The target is a GDSL esterase/lipase from Mesangiospermae.

Target sequence: MGEIGGNDYNHAFDSGRNIEEIQSFVPPVINAIGSAINEFIELGAVTLMVPGNFPIGCLPTYLTNFMSSNKEAYDPETGCLIWLNEFAMYHNDMLQIELNRIKKLRPYATIIYADYYNAAMSFFRSPIEYGFSGGALTACCGAGGPYNFDPSVECGYPASTACDDPSSHASWDGLHMTEAAYRWIAKGLLQGPYTVPPINTSSCVSLPVISTQSSKRKRGKEGGDAAELVVDGLAEDGEVFFDADGRAVIV

Starting nanobody, numbered sequentially along its chain: EVQLVESGGGLVQPGGSLRLSCAASGFRFSYQLMSWVRQAPGKGLEWVAVISIDTDYTDYVDSVKGRFTISRDNAKKSLYLQMNSLRAEDTAVYYCARGFFLITEEGNEPIVRGQGTLVTVSS

A model of the two together, with the target as the first chain:
Amino acid sequence: MGEIGGNDYNHAFDSGRNIEEIQSFVPPVINAIGSAINEFIELGAVTLMVPGNFPIGCLPTYLTNFMSSNKEAYDPETGCLIWLNEFAMYHNDMLQIELNRIKKLRPYATIIYADYYNAAMSFFRSPIEYGFSGGALTACCGAGGPYNFDPSVECGYPASTACDDPSSHASWDGLHMTEAAYRWIAKGLLQGPYTVPPINTSSCVSLPVISTQSSKRKRGKEGGDAAELVVDGLAEDGEVFFDADGRAVIV
Amino acid sequence: EVQLVESGGGLVQPGGSLRLSCAASGFRFSYQLMSWVRQAPGKGLEWVAVISIDTDYTDYVDSVKGRFTISRDNAKKSLYLQMNSLRAEDTAVYYCARGFFLITEEGNEPIVRGQGTLVTVSS
Repeated sequence: MGEIGGNDYNHAFDSGRNIEEIQSFVPPVINAIGSAINEFIELGAVTLMVPGNFPIGCLPTYLTNFMSSNKEAYDPETGCLIWLNEFAMYHNDMLQIELNRIKKLRPYATIIYADYYNAAMSFFRSPIEYGFSGGALTACCGAGGPYNFDPSVECGYPASTACDDPSSHASWDGLHMTEAAYRWIAKGLLQGPYTVPPINTSSCVSLPVISTQSSKRKRGKEGGDAAELVVDGLAEDGEVFFDADGRAVIV
Repeated sequence: EVQLVESGGGLVQPGGSLRLSCAASGFRFSYQLMSWVRQAPGKGLEWVAVISIDTDYTDYVDSVKGRFTISRDNAKKSLYLQMNSLRAEDTAVYYCARGFFLITEEGNEPIVRGQGTLVTVSS
């Protein structure tokens, strides 16, 4: 079985497996994340930020691939697919259990849970207030359909089009967020209630680098001067943050 | 609409037992981890126990390990807490909650929970 971390459940969903089978992948994925965290601590990391899963029921690729004629499948507030967001919550619950276990075993390490799910849900519930006038569920770059995501046409190919202003959209290509959306998530983590325990950034002069470490298809990267750690044996879909001492944290 | 309704609380003497129940509706109960949390008089919320969707994993706060048992019935959409060897410090309102979360003063909100059931342990 391959390792699945962060948004890497895409391969399992693409294979047409039922939800119960995909849920069975969560424990091995959490074990792989836990092993990576322990490896970083053994390499000298003292503070790690570990992101939760995104609300995948709000992503154009998932909304398109799992489109339902049953209107009750959708959250009336956001238009997101309920069962896919329930899956993300299951992953996030299991992750927090593992993080709590590691905290007990490694009391000298600081492990911070980054609640990407709720940081992102803040703008999916109120997209206009966050500047997403082009829609929260519509990809900026795509080739049609109700969410501007066509699985047969990759962003950047001739049949695809990009919106005039990517900052007006939460989704770049239906799977990846725009820079504007990632900046809102980062703000919610650093200044809002979306980390456990909370981060006090007033004593840290180096802003965390919001790097869109993604599949090798992603371009358009916001970077800082921070060092980067790569976790062997895991998918390259994690975010890189840096603590006040300049140590990289990845999950 | 998500609804969680707790029952089974009451007055009990130290060393006694109670069994709490929670009826869930409005969400896919079998897809969610479930927890019990409690709030002692004048105190904040405290996580008590969690159970996984397939019941293979349970965990408890240290002060109740060996005395409390969490269980669930996915077909009945019900969560249970068997409380044995009760102590005065177990006096609290007990809440059934959806999910697991690390409770801090800033991180324990919002919690999807019911109205609670009062457990009073007193001679």

All structures and effects on binding here are computed estimates, and none has been tested by experiment.

Owing to G107L and P110L in the binder's CDR3, the complex is predicted to strengthen. Neither original residue holds a steady contact, whereas L107 lies against target P193 and Y194, and L110 meets target N118. The leucines plausibly help by burying more surface, though their contributions cannot be separated. Elsewhere, binder D59 gains a salt bridge to target K104 and binder R98 reaches target M89, while binder V50 leaves target I97. This variant becomes the running best.

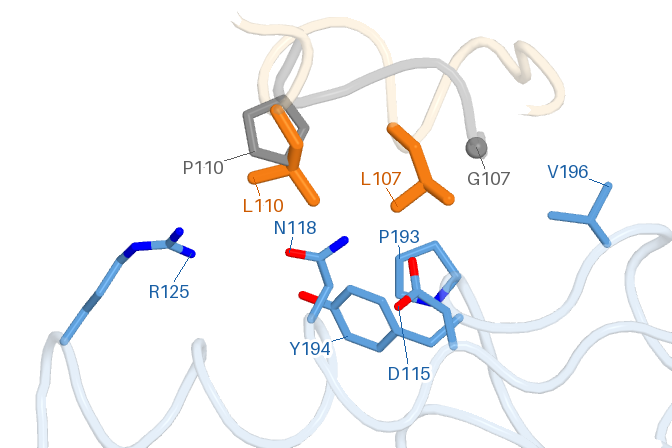
G107L and P110L near target N118, P193 and Y194, with the old binder laid onto the new pose, old side chains gray, new ones orange and target residues blue. Here and below, any dashes link polar atoms that lie close in one sampled model; the text counts only contacts that most of the models share.

Introducing R28A, F100L and E106T sharply decreases the predicted affinity. Binder R28 only grazes the target and binder E106 rests on target P193, but F100 in CDR3 is well engaged: it packs against target D93, Q96, I97 and N100, and its backbone hydrogen-bonds to D93. Leucine may fit this helical surface less well, but the variant has no reliable modeled position in which to check. The running best stands.

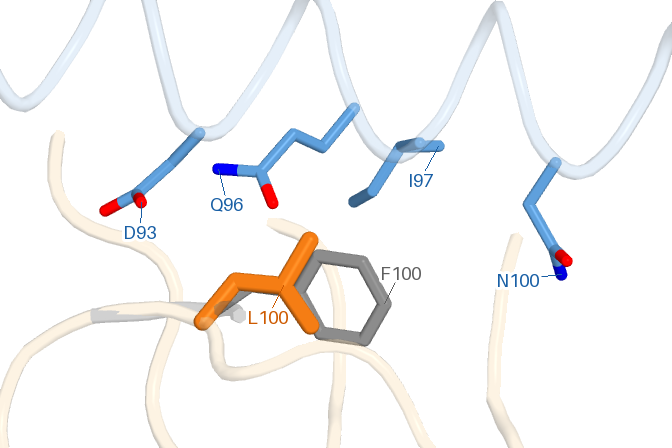
F100L beside target D93, Q96, I97 and N100.

The pair Q32R and L107A is likely very detrimental to binding relative to the running best. Q32 in CDR1 hydrogen-bonds to the backbone of target E86, a geometry that the longer, charged arginine may not reproduce. Alanine also removes much of the side chain that covers target P193 and Y194. Either could matter, as the new contacts are uncertain, and neither is kept.

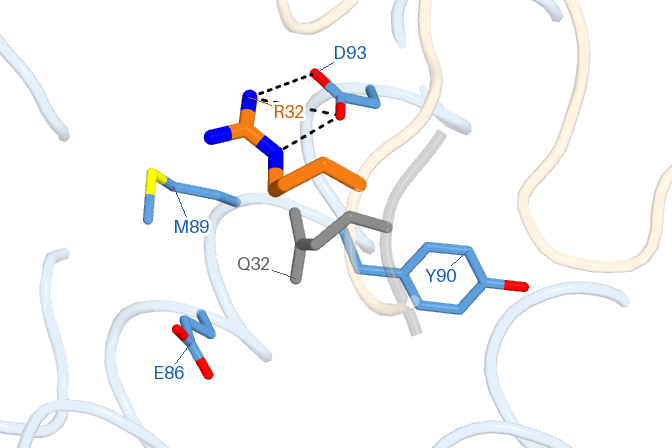
Q32R with target E86, M89, Y90 and D93.

Think of Y57F, D59T and L102Y as a large downgrade to predicted binding. In the running best, Y57 and D59 in CDR2 meet target I97 and K104, respectively, and L102 in CDR3 touches target V196. Threonine cannot form the salt bridge, and tyrosine may be too bulky for the leucine's place. These remain inferences, since the variant finds no convincing placement. It is dropped.

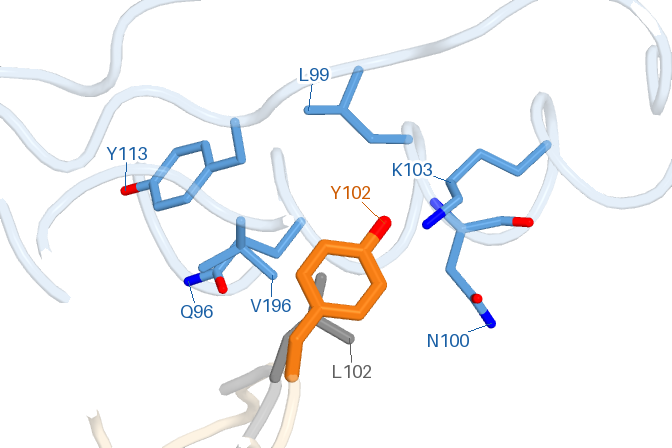
L102Y among target Q96, L99, Y113 and V196.

Together, Y57F, G99S and F100V render the modeled binder far less sticky toward the target. They remove a hydroxyl from the ring on target I97, add a side chain where glycine skims target D93, and shrink the residue lying along that helix. Losing glycine might also restrict the shape of CDR3, but without a dependable complex the cause is unresolved. The running best is unchanged.

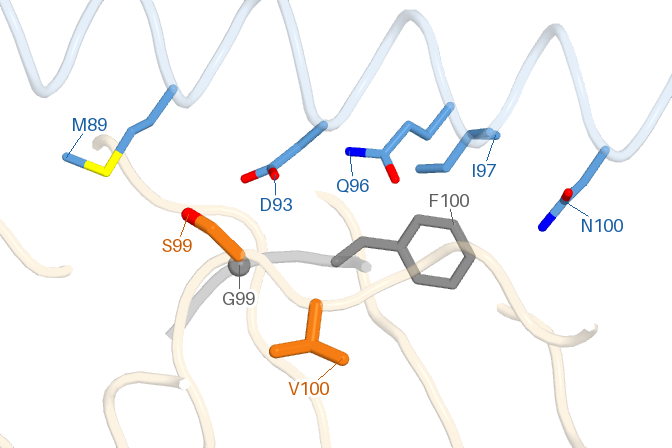
F100V and G99S near target M89, D93 and I97, with the variant laid onto the earlier design's pose.

The variant with D59I, R98G and L110V greatly underperforms the running best in predicted binding. Isoleucine has no charge to pair with target K104, glycine has no side chain to lay against target M89, and valine has less reach toward target N118. How this binder would sit is unclear, so the loss cannot be assigned to one position, and all three mutations are discarded.

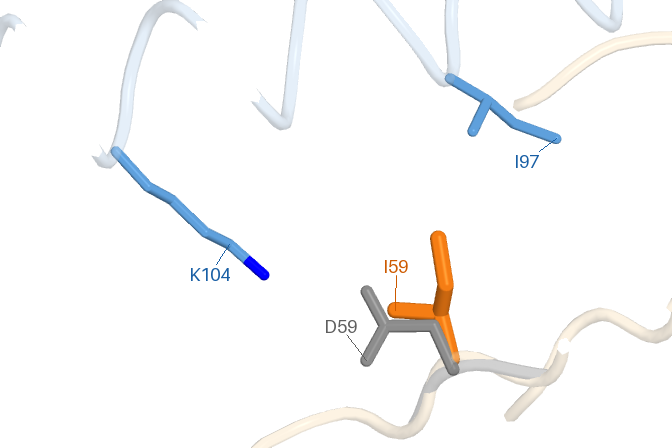
D59I near target I97 and K104, with the variant superimposed on the earlier design's pose.

With R28T, Y31W and T104N, the modeled complex strengthens. In CDR1, R28 only brushes the target, whereas T28 hydrogen-bonds to target E86 through both backbone and side chain. Binder Y31 touches target Q23, and the broader W31 covers target I19 as well. In CDR3, N104 keeps the threonine's contact with target V196 and adds hydrogen bonds to the backbone of target P193 and T195. Short polar groups and a wider ring seem collectively to suit these sites, even though binder F100 loses touch with target N100. All three mutations join the running best.

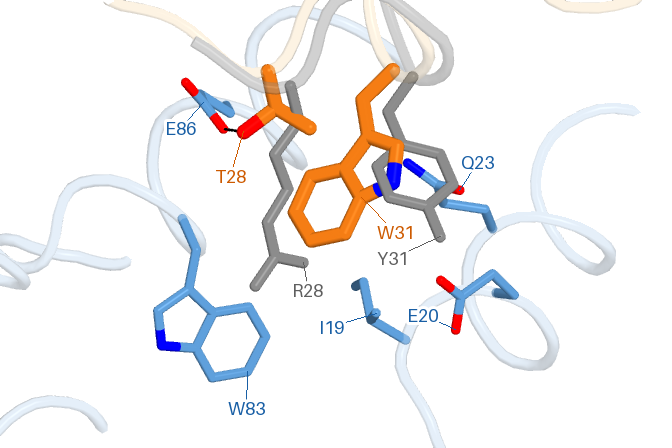
Y31W and R28T with target I19, Q23, W83 and E86.

Putting F27E, R98S and F100N into this binder greatly lowers its computed affinity. Binder F27 sits just within reach of target E86, so glutamate there could bring charge repulsion. Serine is probably too short to reach target M89, and asparagine replaces the ring on target Q96 and I97 with a small polar group. No trustworthy arrangement emerges to test these ideas, and the variant is set aside.

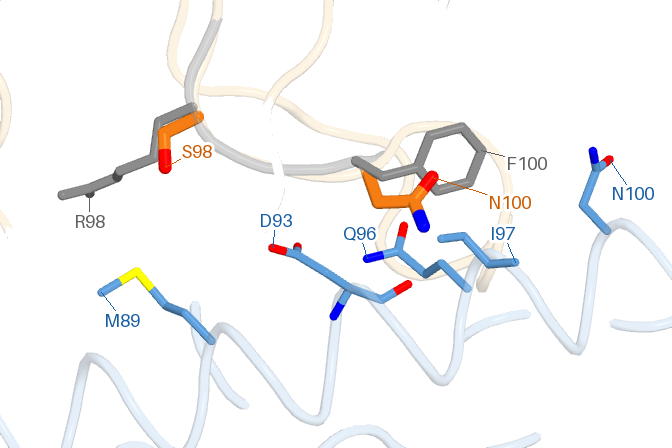
F100N and R98S near target M89, Q96 and I97, with the variant laid onto the earlier design's pose.

F27Y, L33K and Y57K are likely to harm binding severely compared with the running best. L33 in CDR1 nestles against target Y90, D93 and M94, and binder Y57 covers target I97. This surface is largely nonpolar, so burying lysines on it would probably cost hydration with little in return. The variant's placement is uncertain, as is the role of the added hydroxyl at binder position 27. Nothing carries forward.

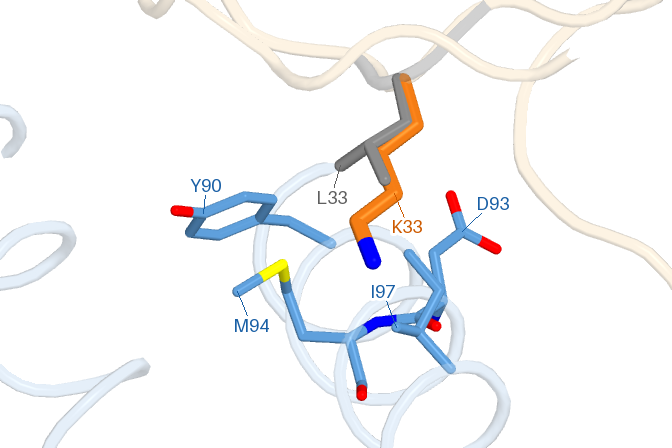
L33K beside target Y90, D93, M94 and I97, with the variant superimposed on the earlier design's pose.

F27N, F100A and L102T amount to a major downgrade in expected binding. In the running best, binder L102 contacts target N100 and V196, and its backbone hydrogen-bonds to target Q96. Shrinking both it and binder F100 plausibly removes too much nonpolar surface from CDR3. Binder F27 has little target contact but might support the shape of CDR1. The variant yields no clear bound structure and is not kept.

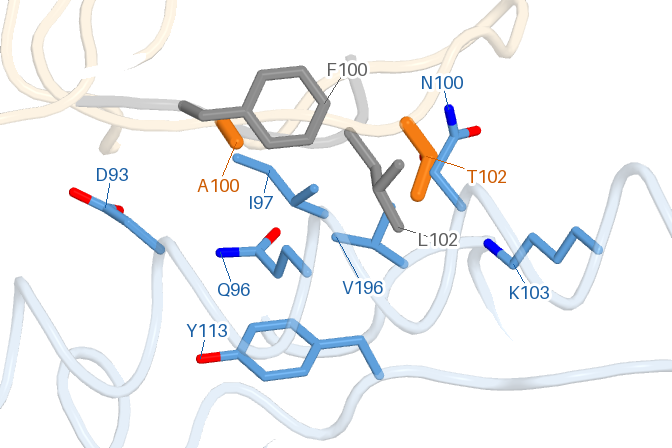
L102T and F100A with target Q96, I97, N100 and V196.

F27K, L102D and L110T are predicted to make the binder much less adherent. Aspartate would put a charge where leucine meets the nonpolar target V196, and threonine shortens the side chain on target N118. A lysine near target E86 might seem attractive, but it does not rescue this combination. Buried charge is a plausible cause, unconfirmed because the binder cannot be placed reliably. The running best stays.

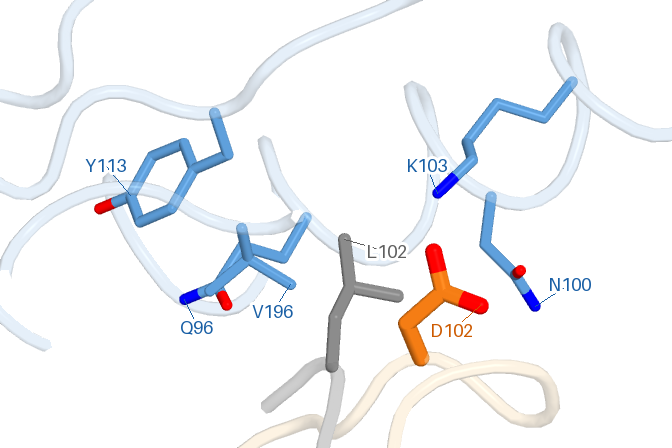
L102D near target Q96, N100 and V196, with the variant laid onto the earlier design's pose.

The I53P and F100V variant falls short of the running best in modeled binding. P53 in CDR2 retains the isoleucine's contact with target Y90. Binder V100, however, holds none of the phenylalanine's contacts with target D93, Q96 and I97, and binder L102 loses its links to target Q96 and N100. This stretch of CDR3 appears to loosen from the helix, though either mutation could be responsible. Both are dropped.

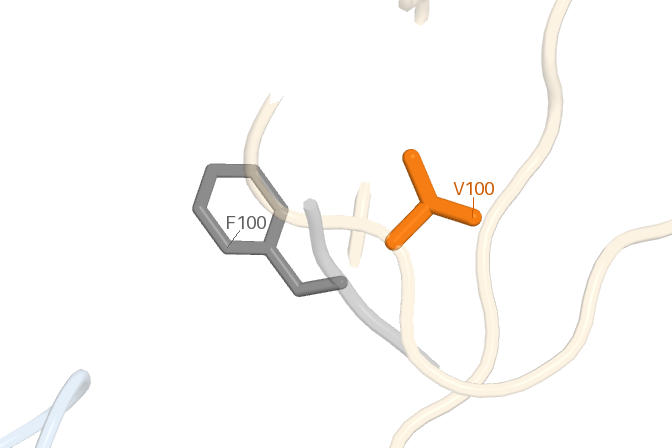
F100V, with the old binder laid onto the new pose.

Owing to L33F, F100V and E106G, the predicted complex strengthens, and this variant becomes the running best. Binder F33 keeps the leucine's contacts and extends to target I97. Binder V100 packs against target D93, Q96 and I97, with backbone hydrogen bonds to Q96 as well as D93. Binder G106 gives up the glutamate's contact with target P193. Nearby, the backbone of binder F101 bonds to target N100 and binder L102 reaches target L99, although binder L102 and N104 lose hydrogen bonds to target Q96 and P193, respectively.

Recall that F100V also appears in two losing variants. Its fit seems to depend on its companions: the larger ring at position 33 or the flexible glycine at 106 may let CDR3 settle differently.

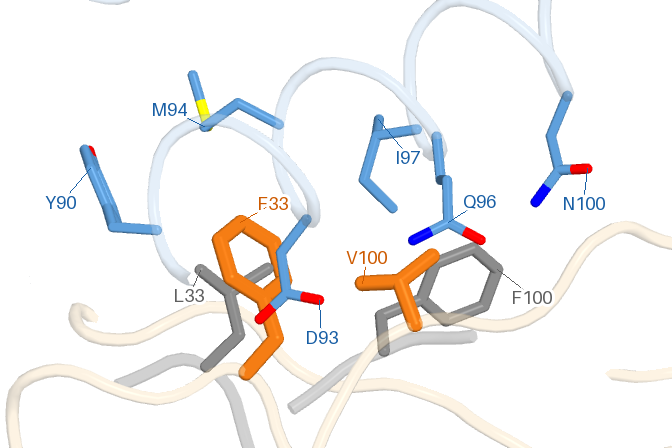
F100V and L33F with target Y90, D93, M94, Q96 and I97.

Introducing F27Y, V100K and L102M steeply reduces the expected affinity. Lysine puts a long, charged side chain where valine sits snugly on the target helix. Methionine replaces the branched leucine that fits among target Q96, L99, Y113 and V196, and tyrosine adds a hydroxyl at the interface's edge. Disturbed CDR3 packing is a reasonable guess, but no credible complex is available to confirm it. The variant is discarded.

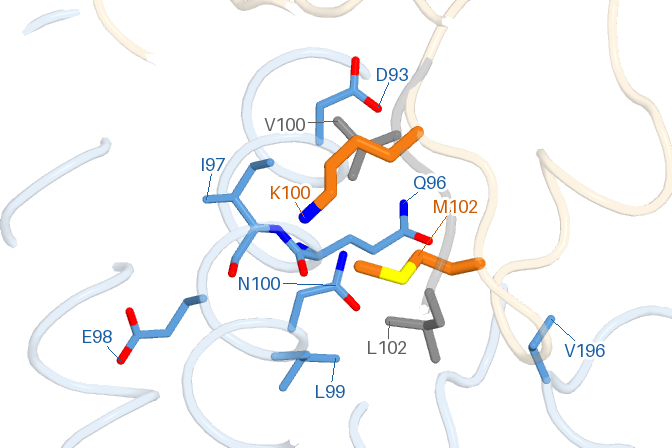
V100K and L102M near target D93, Q96, I97 and V196, with the variant laid onto the earlier design's pose.

The overall best design carries R28T, Y31W, L33F, F100V, T104N, E106G, G107L and P110L, and is predicted to bind far better than the start, with a confidently modeled interface.

Final sequence: EVQLVESGGGLVQPGGSLRLSCAASGFTFSWQFMSWVRQAPGKGLEWVAVISIDTDYTDYVDSVKGRFTISRDNAKKSLYLQMNSLRAEDTAVYYCARGVFLINEGLNELIVRGQGTLVTVSS

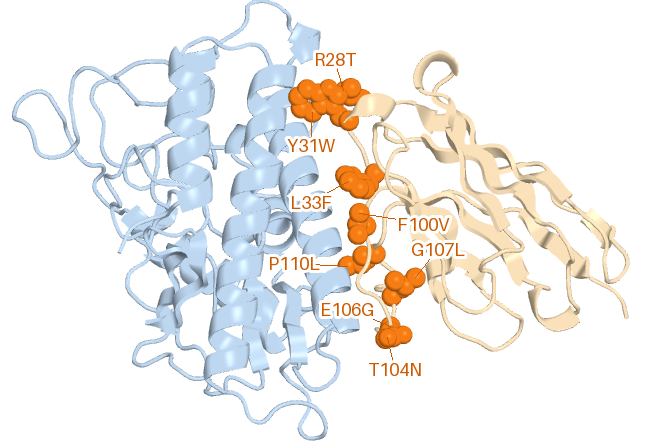
The whole final complex, with the target pale blue, the binder pale orange and side chains that differ from the start as orange spheres.

The predictions favor a binder that covers the target helix from E86 to K104 with nonpolar side chains and backbone hydrogen bonds. Binder F33, I53 and Y57 cover the patch formed by target Y90, M94 and I97. Binder position 100 suits phenylalanine or, in suitable company, valine, while leucine at 102 spans target L99 and V196. The backbone of binder V100, F101 and I103 bonds along the helix.

Around this core, the models favor a small hydrogen-bonding residue at binder position 28 for target E86, a broad ring at 31 for target I19, and leucine at 110, which ends up on target P193. They also favor keeping binder R98 on target M89, and acidic binder D59 and E105 opposite target K104 and K103. They argue against charges at binder positions 33, 57, 100 and 102, and against trimming several packing side chains at once. Because every variant combines mutations, these preferences are inferences from groups of changes.